# Designing an antibody Fv against a core-binding domain

The site on this core-binding (CB) domain-containing protein posed a problem of mixed chemistry. Tyrosines and aliphatic side chains lay among acidic and basic groups, on helices and their connecting loops. A binder had to cover the nonpolar patches while accommodating the charges beside them.

Target sequence: MAKEHVKRKMSGKEQVFWGKYAEKLAKYGVSGRNAEWHVRRAQEFVYGLDGLKLNAVSSAYLDSYLDVLGRTPGFKVWQLRQVIYALRILFLEMTELDWPAAYDWKKGSGRLIRHFGIQLPWQAVF

Starting Fv: VH: QVQLVQSGAEVKKPGSSVKVSCKASGGDFSRHRVSWVRQAPGQGLEWMGGIIPLLDLTNYAQKFQGRVTITADESTSTAYMELSSLRSEDTAVYYCARRDPDDDPSMTGLSVWGQGTLVTVSS VL: AIRMTQSPSSVSASVGDRVTITCRASQGVVIFLAWYQQKPGRAPKLLISTGNKRPSGVPSRFSGGGSGRGFTLTISSLQLEDFATYYCQQSLGLFSTFGQGTKVEIK

Predicted structure:
Amino acid sequence: MAKEHVKRKMSGKEQVFWGKYAEKLAKYGVSGRNAEWHVRRAQEFVYGLDGLKLNAVSSAYLDSYLDVLGRTPGFKVWQLRQVIYALRILFLEMTELDWPAAYDWKKGSGRLIRHFGIQLPWQAVF
Amino acid sequence: QVQLVQSGAEVKKPGSSVKVSCKASGGDFSRHRVSWVRQAPGQGLEWMGGIIPLLDLTNYAQKFQGRVTITADESTSTAYMELSSLRSEDTAVYYCARRDPDDDPSMTGLSVWGQGTLVTVSS
Amino acid sequence: AIRMTQSPSSVSASVGDRVTITCRASQGVVIFLAWYQQKPGRAPKLLISTGNKRPSGVPSRFSGGGSGRGFTLTISSLQLEDFATYYCQQSLGLFSTFGQGTKVEIK
Repeated sequence: MAKEHVKRKMSGKEQVFWGKYAEKLAKYGVSGRNAEWHVRRAQEFVYGLDGLKLNAVSSAYLDSYLDVLGRTPGFKVWQLRQVIYALRILFLEMTELDWPAAYDWKKGSGRLIRHFGIQLPWQAVF
Repeated sequence: QVQLVQSGAEVKKPGSSVKVSCKASGGDFSRHRVSWVRQAPGQGLEWMGGIIPLLDLTNYAQKFQGRVTITADESTSTAYMELSSLRSEDTAVYYCARRDPDDDPSMTGLSVWGQGTLVTVSS
Repeated sequence: AIRMTQSPSSVSASVGDRVTITCRASQGVVIFLAWYQQKPGRAPKLLISTGNKRPSGVPSRFSGGGSGRGFTLTISSLQLEDFATYYCQQSLGLFSTFGQGTKVEIK
């Protein structure tokens, strides 16, 4: 569940959208507190677009967003993996865009791993 | 027709804090980032941080991390910026700014600016 | 943090001149870039948003170009009211950075 003050202010359309996203998370085996964090990560992305529609987002925007997060002081590798996983579900299940299916979601994780020298098996994300 | 109205000018002593308000009218306050930007005399624009009120989601420029606190009150459509441990170098005009929610969705940028608040830090 | 560097820092020009100001990111790929005009004692005014878009009321002599890390603002025929300071701004997710500014002065 989103934090109490966030839920109180959402429109009916937003409630439907985030409810559907939460249902999709369950399809991917994401539930409980972990689902709350995935919703939060997706919301940070969506509301951070500041009016740009989600269906207008390019893969170049996503690449830049992840690069900035990976360079943010105090942002941990596991948090970035959580963002990548949350955004993968968002783009695959909640948009009409074609590029998310062809996007190299492993490359985003690999970019951060190479930058910090951390080796993580991709299969552990799924 | 979004408008941003800021609190009045302030004179502060070094080491104190200042809290500037920014009241929004017309349009959706909660879903759009309110940014705080300052400008010292004769200097350029400096982004300090911002908040997305709906999420209570803040980010601060590294230079101000630890001294700046940005908050929002959705019930009054007002954002606040508090800067602590003031120094003479903090003398500046402080602006709040945001996007007009009626702008073309593909258009970004700070189209709406408050009038600015002069904060003078002197002994 | 992405630094935005404007060039030149100042330019002296005459009415009717074509003026080009550049803005370059220190790293990454900039998606949302905006240009602002500021006159003394006034709040900045948005001139160009991402995708080279002009808000209503901005004259057509202002145009934006570029992508990736390098961007331009062009004033095709400088007018008296265009003598001002110009700033670029990048925004990405929750962070933003302004360029240091370019002052356009009467020659």

All structures and outcomes described here were computed by modelling and scoring the interface, and none was measured. Antibody residues carry HC for the heavy chain or LC for the light chain, numbered sequentially along each; unprefixed residues belong to the target. Each candidate was built on and compared with the template, the best design up to that point.

## 1. HC L54M and L55W

Both replacements fell in CDR-H2. HC Leu54 had packed against Tyr47, while HC Leu55 had touched Gln43 and Tyr47 and hydrogen-bonded through its backbone to Arg40. The pair was predicted to diminish binding sharply. No reliable pose emerged, so new contacts could not be assigned. Tryptophan may have been too bulky here, but its effect was inseparable from methionine's.

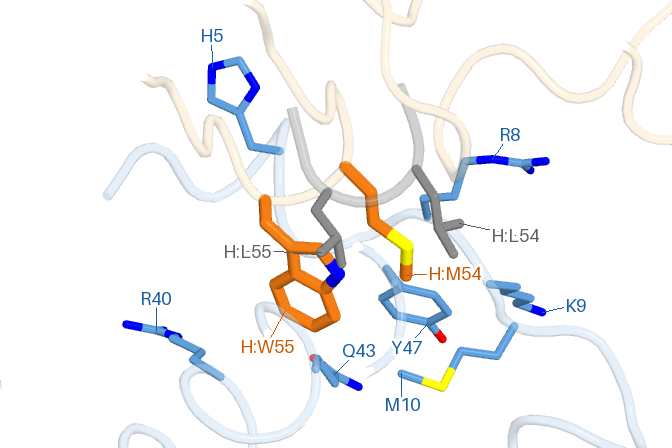
HC L54M and L55W near target Arg40, Gln43 and Tyr47, with old side chains gray, new ones orange and target residues blue. Here and below, any dashes link polar atoms that lie close in one sampled model; the discussion ignores those that don't recur across predictions.

## 2. HC L57E

HC Leu57, also in CDR-H2, had rested against Glu44. Glutamate in its place was disfavored by the calculation. It formed a salt bridge with Arg40 but also lay close to the like-charged Glu44, and that repulsion probably outweighed the new attraction.

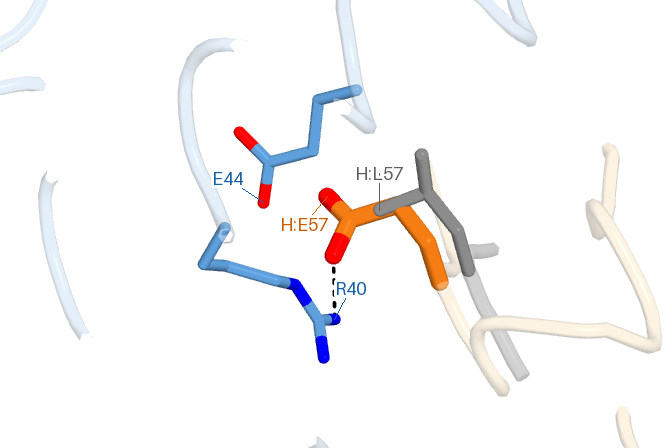
HC L57E beside target Arg40 and Glu44.

## 3. HC L57S

Serine next replaced the same leucine opposite Glu44. Predicted affinity was essentially unchanged, and the template kept its leucine. Serine stayed in contact with Glu44 and hydrogen-bonded to it. Since a small polar residue was tolerated, glutamate's penalty seemed to come from its charge more than from the loss of leucine.

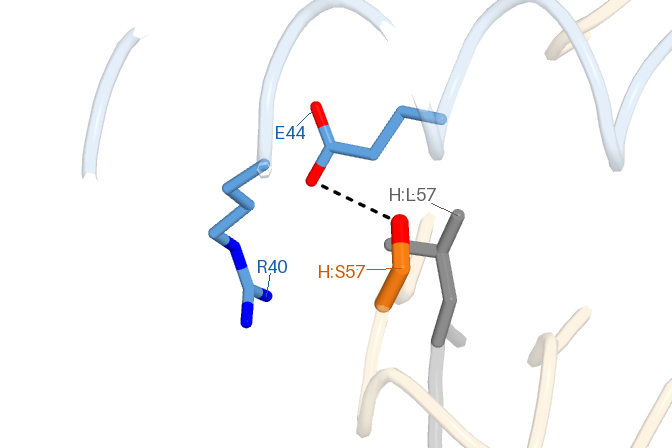
HC L57S with target Arg40 and Glu44.

## 4. HC I52F

HC Ile52 had formed part of the CDR-H2 surface against Tyr47. The phenylalanine candidate was inferior by the score. Its ring still met Tyr47, but HC Leu54 lost that contact, HC Arg33 lost a hydrogen bond to the Gly48 backbone, and HC Arg99 stopped packing on Asp50. The larger side chain apparently unsettled its neighbors.

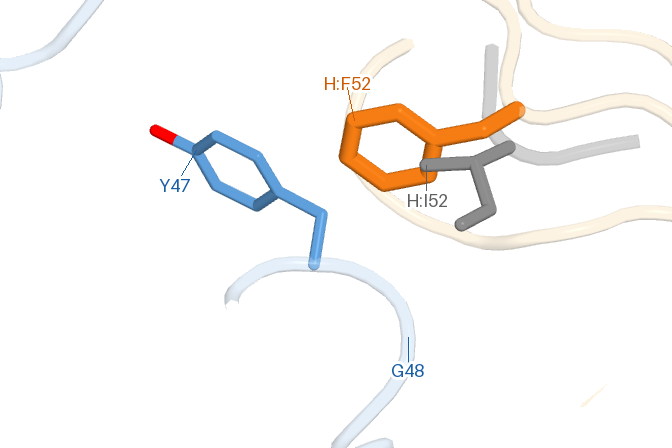
HC I52F near target Tyr47 and Gly48.

## 5. HC R31Y and L54F

HC Arg31 in CDR-H1 had made a salt bridge with Glu14, hydrogen-bonded to the Lys9 backbone and touched Tyr47, as had HC Leu54 in that last respect. Together, the aromatic replacements were expected to reduce affinity. Tyrosine hydrogen-bonded to the Lys9 and Met10 backbones, and phenylalanine packed on Met10 and Tyr47. These contacts may not have compensated for the missing salt bridge, though LC contacts with Ser64 and Tyr65 also disappeared.

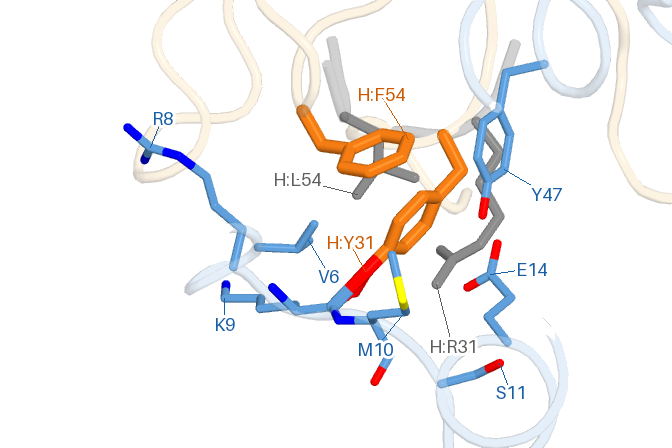
HC R31Y and L54F among target Lys9, Met10, Glu14 and Tyr47.

## 6. HC R33Y and R99N

This candidate replaced two arginines that had converged on Asp50. HC Arg33 in CDR-H1 had supplied a salt bridge and a hydrogen bond to the Gly48 backbone, and HC Arg99 in CDR-H3 had bonded to the Asp50 backbone. The calculation strongly disfavored the pair, and the pose was too uncertain to interpret. Removing both positive charges from around the aspartate was a plausible cause.

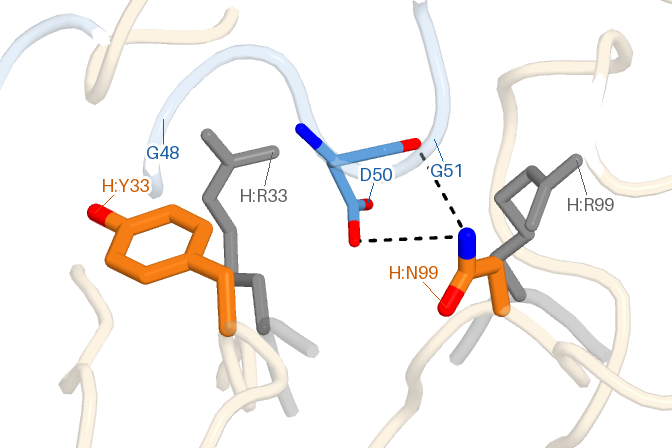
HC R33Y and R99N near target Gly48, Asp50 and Gly51.

## 7. HC M107P and LC L92I

HC Met107 in CDR-H3 had made no consistent target contact, whereas LC Leu92 in CDR-L3 had nestled among Tyr61, Ser64, Tyr65 and Val68. The combination was predicted to boost binding and became the template. Proline packed on Leu52, isoleucine kept the same partners as leucine, and LC Phe95 reached Leu69. Proline may have stiffened its loop while adding nonpolar contact, but neither replacement was tested alone.

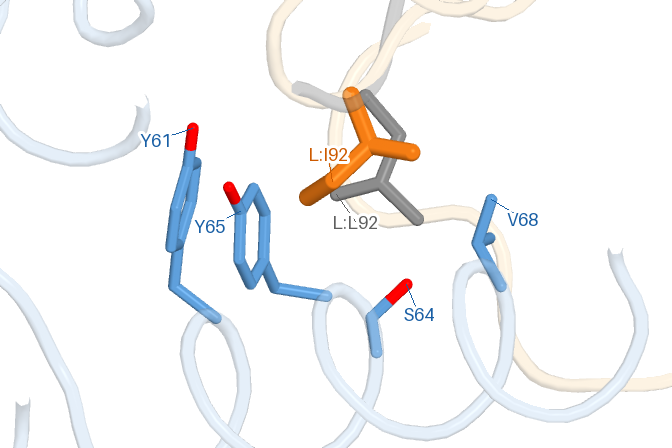
LC L92I against target Tyr61, Ser64, Tyr65 and Val68.

## 8. HC H32K and R99N

In the new template, HC His32 in CDR-H1 only grazed Asp50, while HC Arg99 held it by a salt bridge and a hydrogen bond to its backbone. This candidate was far inferior by the score. Asparagine hydrogen-bonded to Asp50, but lysine found no stable partner. A positive charge elsewhere in the neighborhood apparently could not substitute for the well-placed arginine.

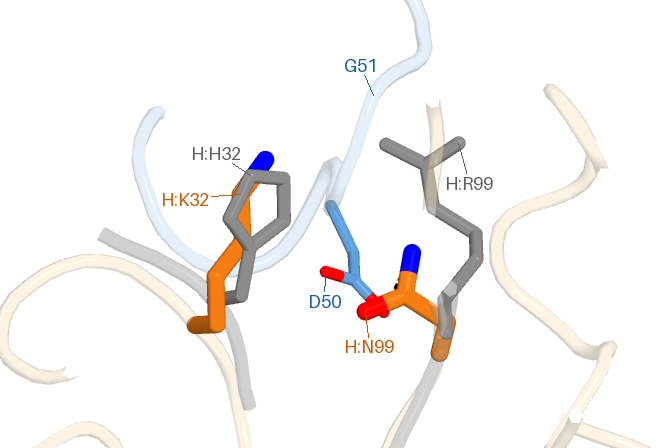
HC H32K and R99N near target Asp50 and Gly51.

## 9. LC G93R and F95M

Within CDR-L3, LC Gly93 had hydrogen-bonded through its backbone to Tyr61, and LC Phe95 had covered Val68 and Leu69. The calculation showed no real preference, so the template stood. Arginine packed on Gly48 and Tyr65 and hydrogen-bonded to the latter, while methionine retained only Val68. Gains and losses may have cancelled.

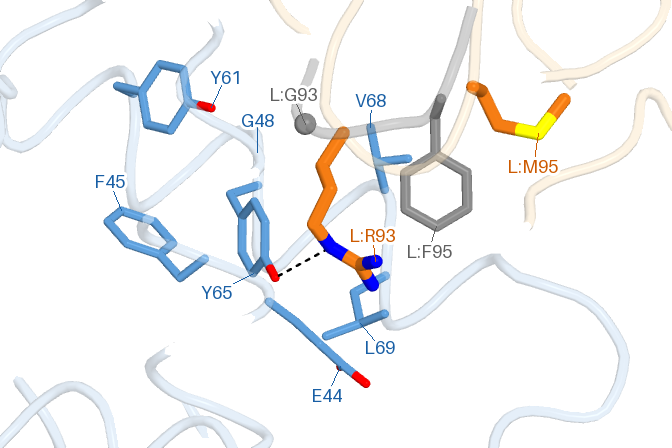
LC G93R and F95M with target Gly48, Tyr61, Tyr65, Val68 and Leu69.

## 10. HC L54F and R99I

HC Leu54 had been lying against Lys9 and Tyr47, and HC Arg99 had been paired with Asp50. Replacing both was expected to reduce affinity greatly. Phenylalanine again met Met10 and Tyr47, isoleucine merely packed on Asp50, and HC Pro107 lost Leu52. A hydrocarbon against a carboxylate was likely a poor exchange for a salt bridge, although phenylalanine may have shared the blame.

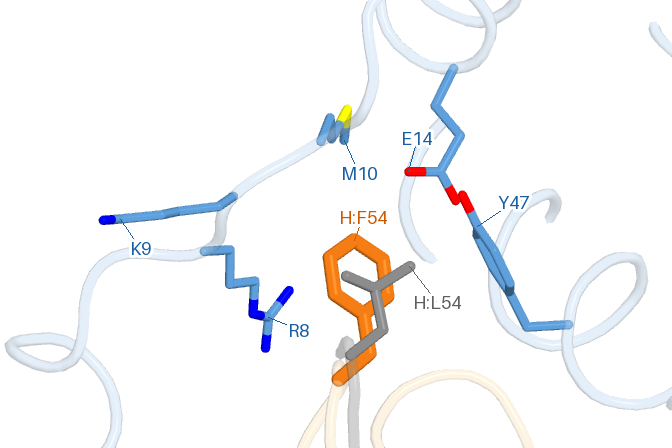
HC L54F near target Lys9, Met10 and Tyr47.

## 11. LC V29L

LC Val29 in CDR-L1 had hydrogen-bonded to Ser64 through its backbone. With leucine there, the score hardly moved, and the replacement was not kept. Leucine only brushed Ala60 and Ser64, suggesting that the longer side chain found little to grip.

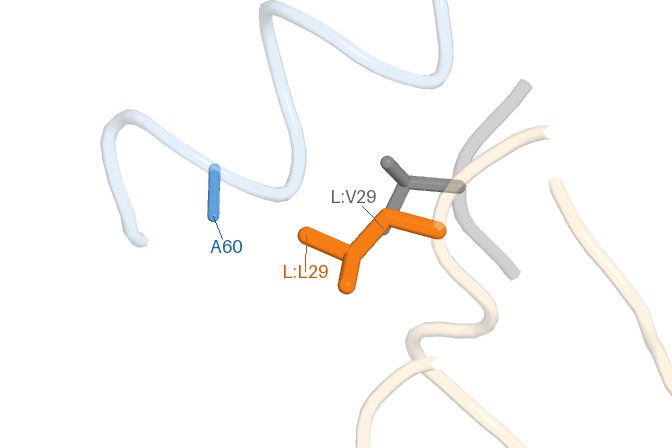
LC V29L beside target Ala60.

## 12. HC I52L and LC I31M

HC Ile52 had touched Tyr47, and LC Ile31 in CDR-L1 had spanned Ala60, Tyr61 and Ser64. These conservative replacements were predicted to diminish binding substantially. Leucine kept Tyr47, but HC Leu55 lost it, and methionine held only Tyr61. Disturbed packing around Tyr47 may have contributed, though the contacts did not fully explain so large a drop.

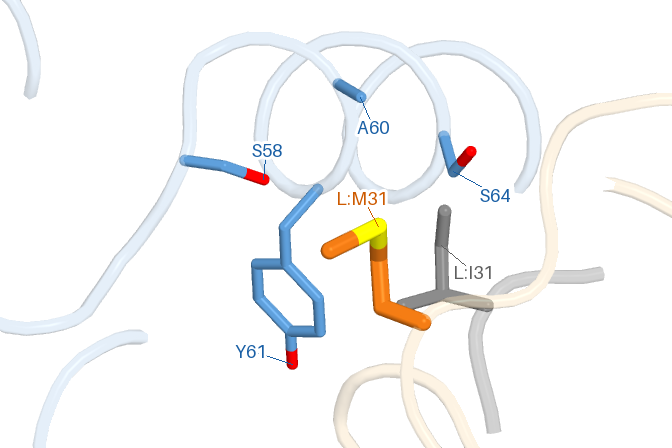
LC I31M near target Ala60, Tyr61 and Ser64.

## 13. HC H32R and L54S

HC His32 had sat at the fringe of Asp50, and HC Leu54 had packed on Lys9 and Tyr47. The candidate was heavily disfavored by the calculation. Arginine, like lysine before it, made no lasting contact. Serine left Tyr47 and scarcely reached Arg8 and Lys9, so lost nonpolar cover was one likely cost.

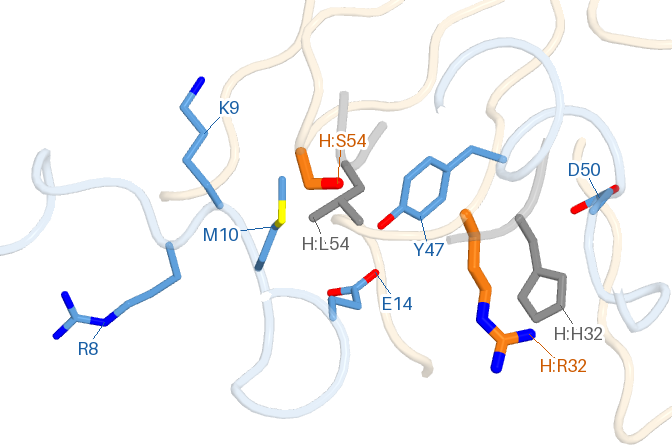
HC H32R and L54S with target Arg8, Lys9, Tyr47 and Asp50.

## 14. HC R31K and L55V

HC Arg31 had formed its salt bridge with Glu14, while HC Leu55 had contacted Gln43 and Tyr47. The two shorter side chains together proved inferior by the score. Lysine preserved the salt bridge, and valine kept Tyr47 but no longer reached Gln43. That missing contact was a possible cause, although lysine could also have been a poorer fit than arginine.

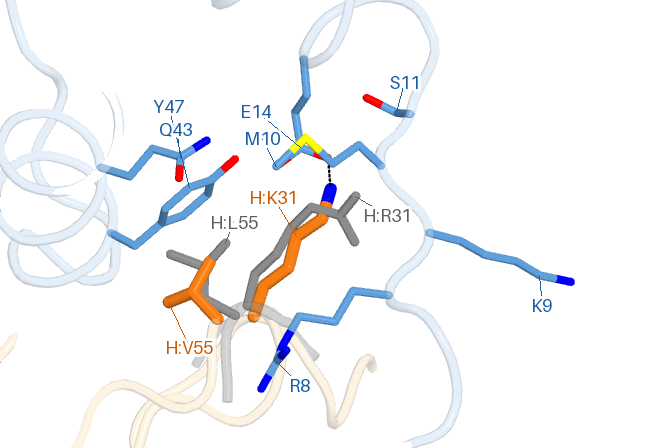
HC R31K and L55V near target Glu14, Gln43 and Tyr47.

## 15. HC T108G

HC Thr108 in CDR-H3 had lacked any persistent contact with the target. Glycine was expected to enhance affinity, and this candidate became the template. The glycine backbone hydrogen-bonded to Asp50, while HC Arg99 gave up its bond to that residue's backbone, and HC Leu55 picked up Val6. Removing the side chain probably let the loop approach Asp50 more closely.

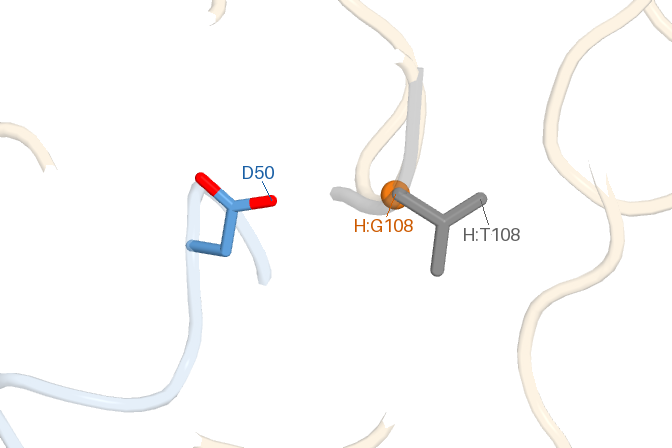
HC T108G beside target Asp50.

## 16. LC I31D and F32M

In CDR-L1, LC Ile31 had packed on Ala60, Tyr61 and Ser64, and LC Phe32 on Leu52 and Tyr61. The calculation favored the pair, which was carried forward. Aspartate had no steady contact, and methionine touched only Tyr61. Elsewhere, the LC Gly28 backbone bonded to Ser64, LC Ile2 met Val68, and HC Gly108 formed a backbone-to-backbone hydrogen bond with Asp50, while HC Arg33 lost its salt bridge. The benefit may have come from this wider resettling, since the new side chains' contacts did not explain it.

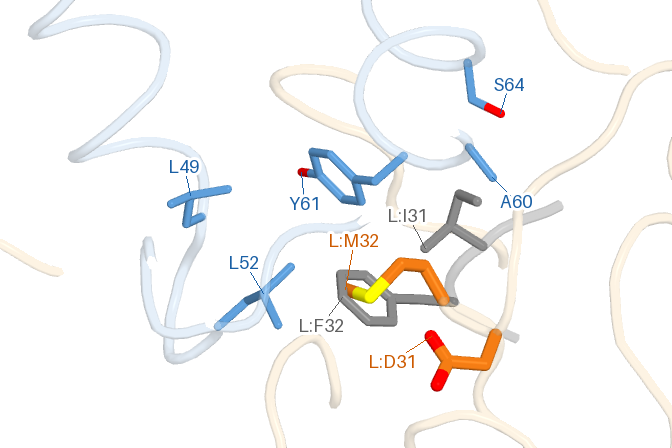
LC I31D and F32M near target Leu52, Ala60, Tyr61 and Ser64.

## The resulting design

Candidate 16 was the best overall, combining HC M107P and T108G with LC I31D, F32M and L92I. It was far superior to the start by the score, and its interface was modelled with confidence.

Final Fv: VH: QVQLVQSGAEVKKPGSSVKVSCKASGGDFSRHRVSWVRQAPGQGLEWMGGIIPLLDLTNYAQKFQGRVTITADESTSTAYMELSSLRSEDTAVYYCARRDPDDDPSPGGLSVWGQGTLVTVSS VL: AIRMTQSPSSVSASVGDRVTITCRASQGVVDMLAWYQQKPGRAPKLLISTGNKRPSGVPSRFSGGGSGRGFTLTISSLQLEDFATYYCQQSIGLFSTFGQGTKVEIK

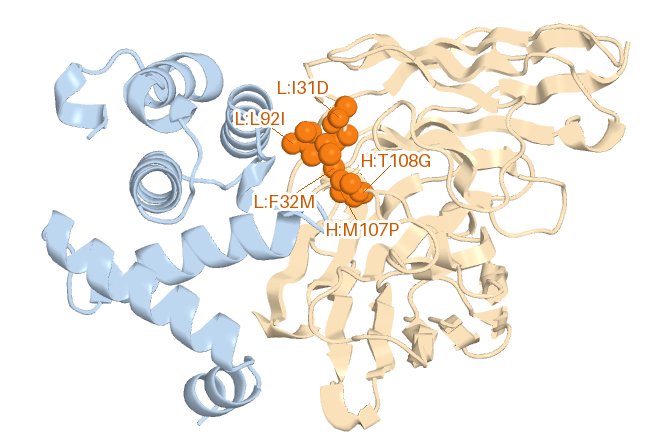
The final complex, with the target pale blue, the binder pale orange and side chains that differ from the start as orange spheres.

## What the predictions favored at this site

Around Tyr47, the predictions favored medium-sized aliphatic side chains: HC Ile52, Leu54 and Leu55. Every candidate that altered them fared worse, although only HC I52F was tested alone. On the helix bearing Tyr61, Ser64 and Val68, the preferred design used nonpolar packing from LC Val30, Met32, Ile92 and Phe95, with backbone hydrogen bonds from LC Gly28 and Gly93.

At the Asp50 loop, the calculation favored a close approach by CDR-H3, with HC Pro107 against Gly51 and Leu52 and HC Gly108 bonding through its backbone. HC Arg99 appeared worth keeping, since every paired replacement that removed it was strongly disfavored. Near Glu14, the predictions supported retaining HC Arg31 and its salt bridge.

The calculations argued against an acid at HC 57 facing Glu44, where neutral leucine or serine served equally, and against aromatic bulk in CDR-H2. Basic residues at HC 32 found no partner and offered no apparent benefit. Throughout, an added contact was a poor guide to predicted affinity unless the neighboring charges and packing also suited it.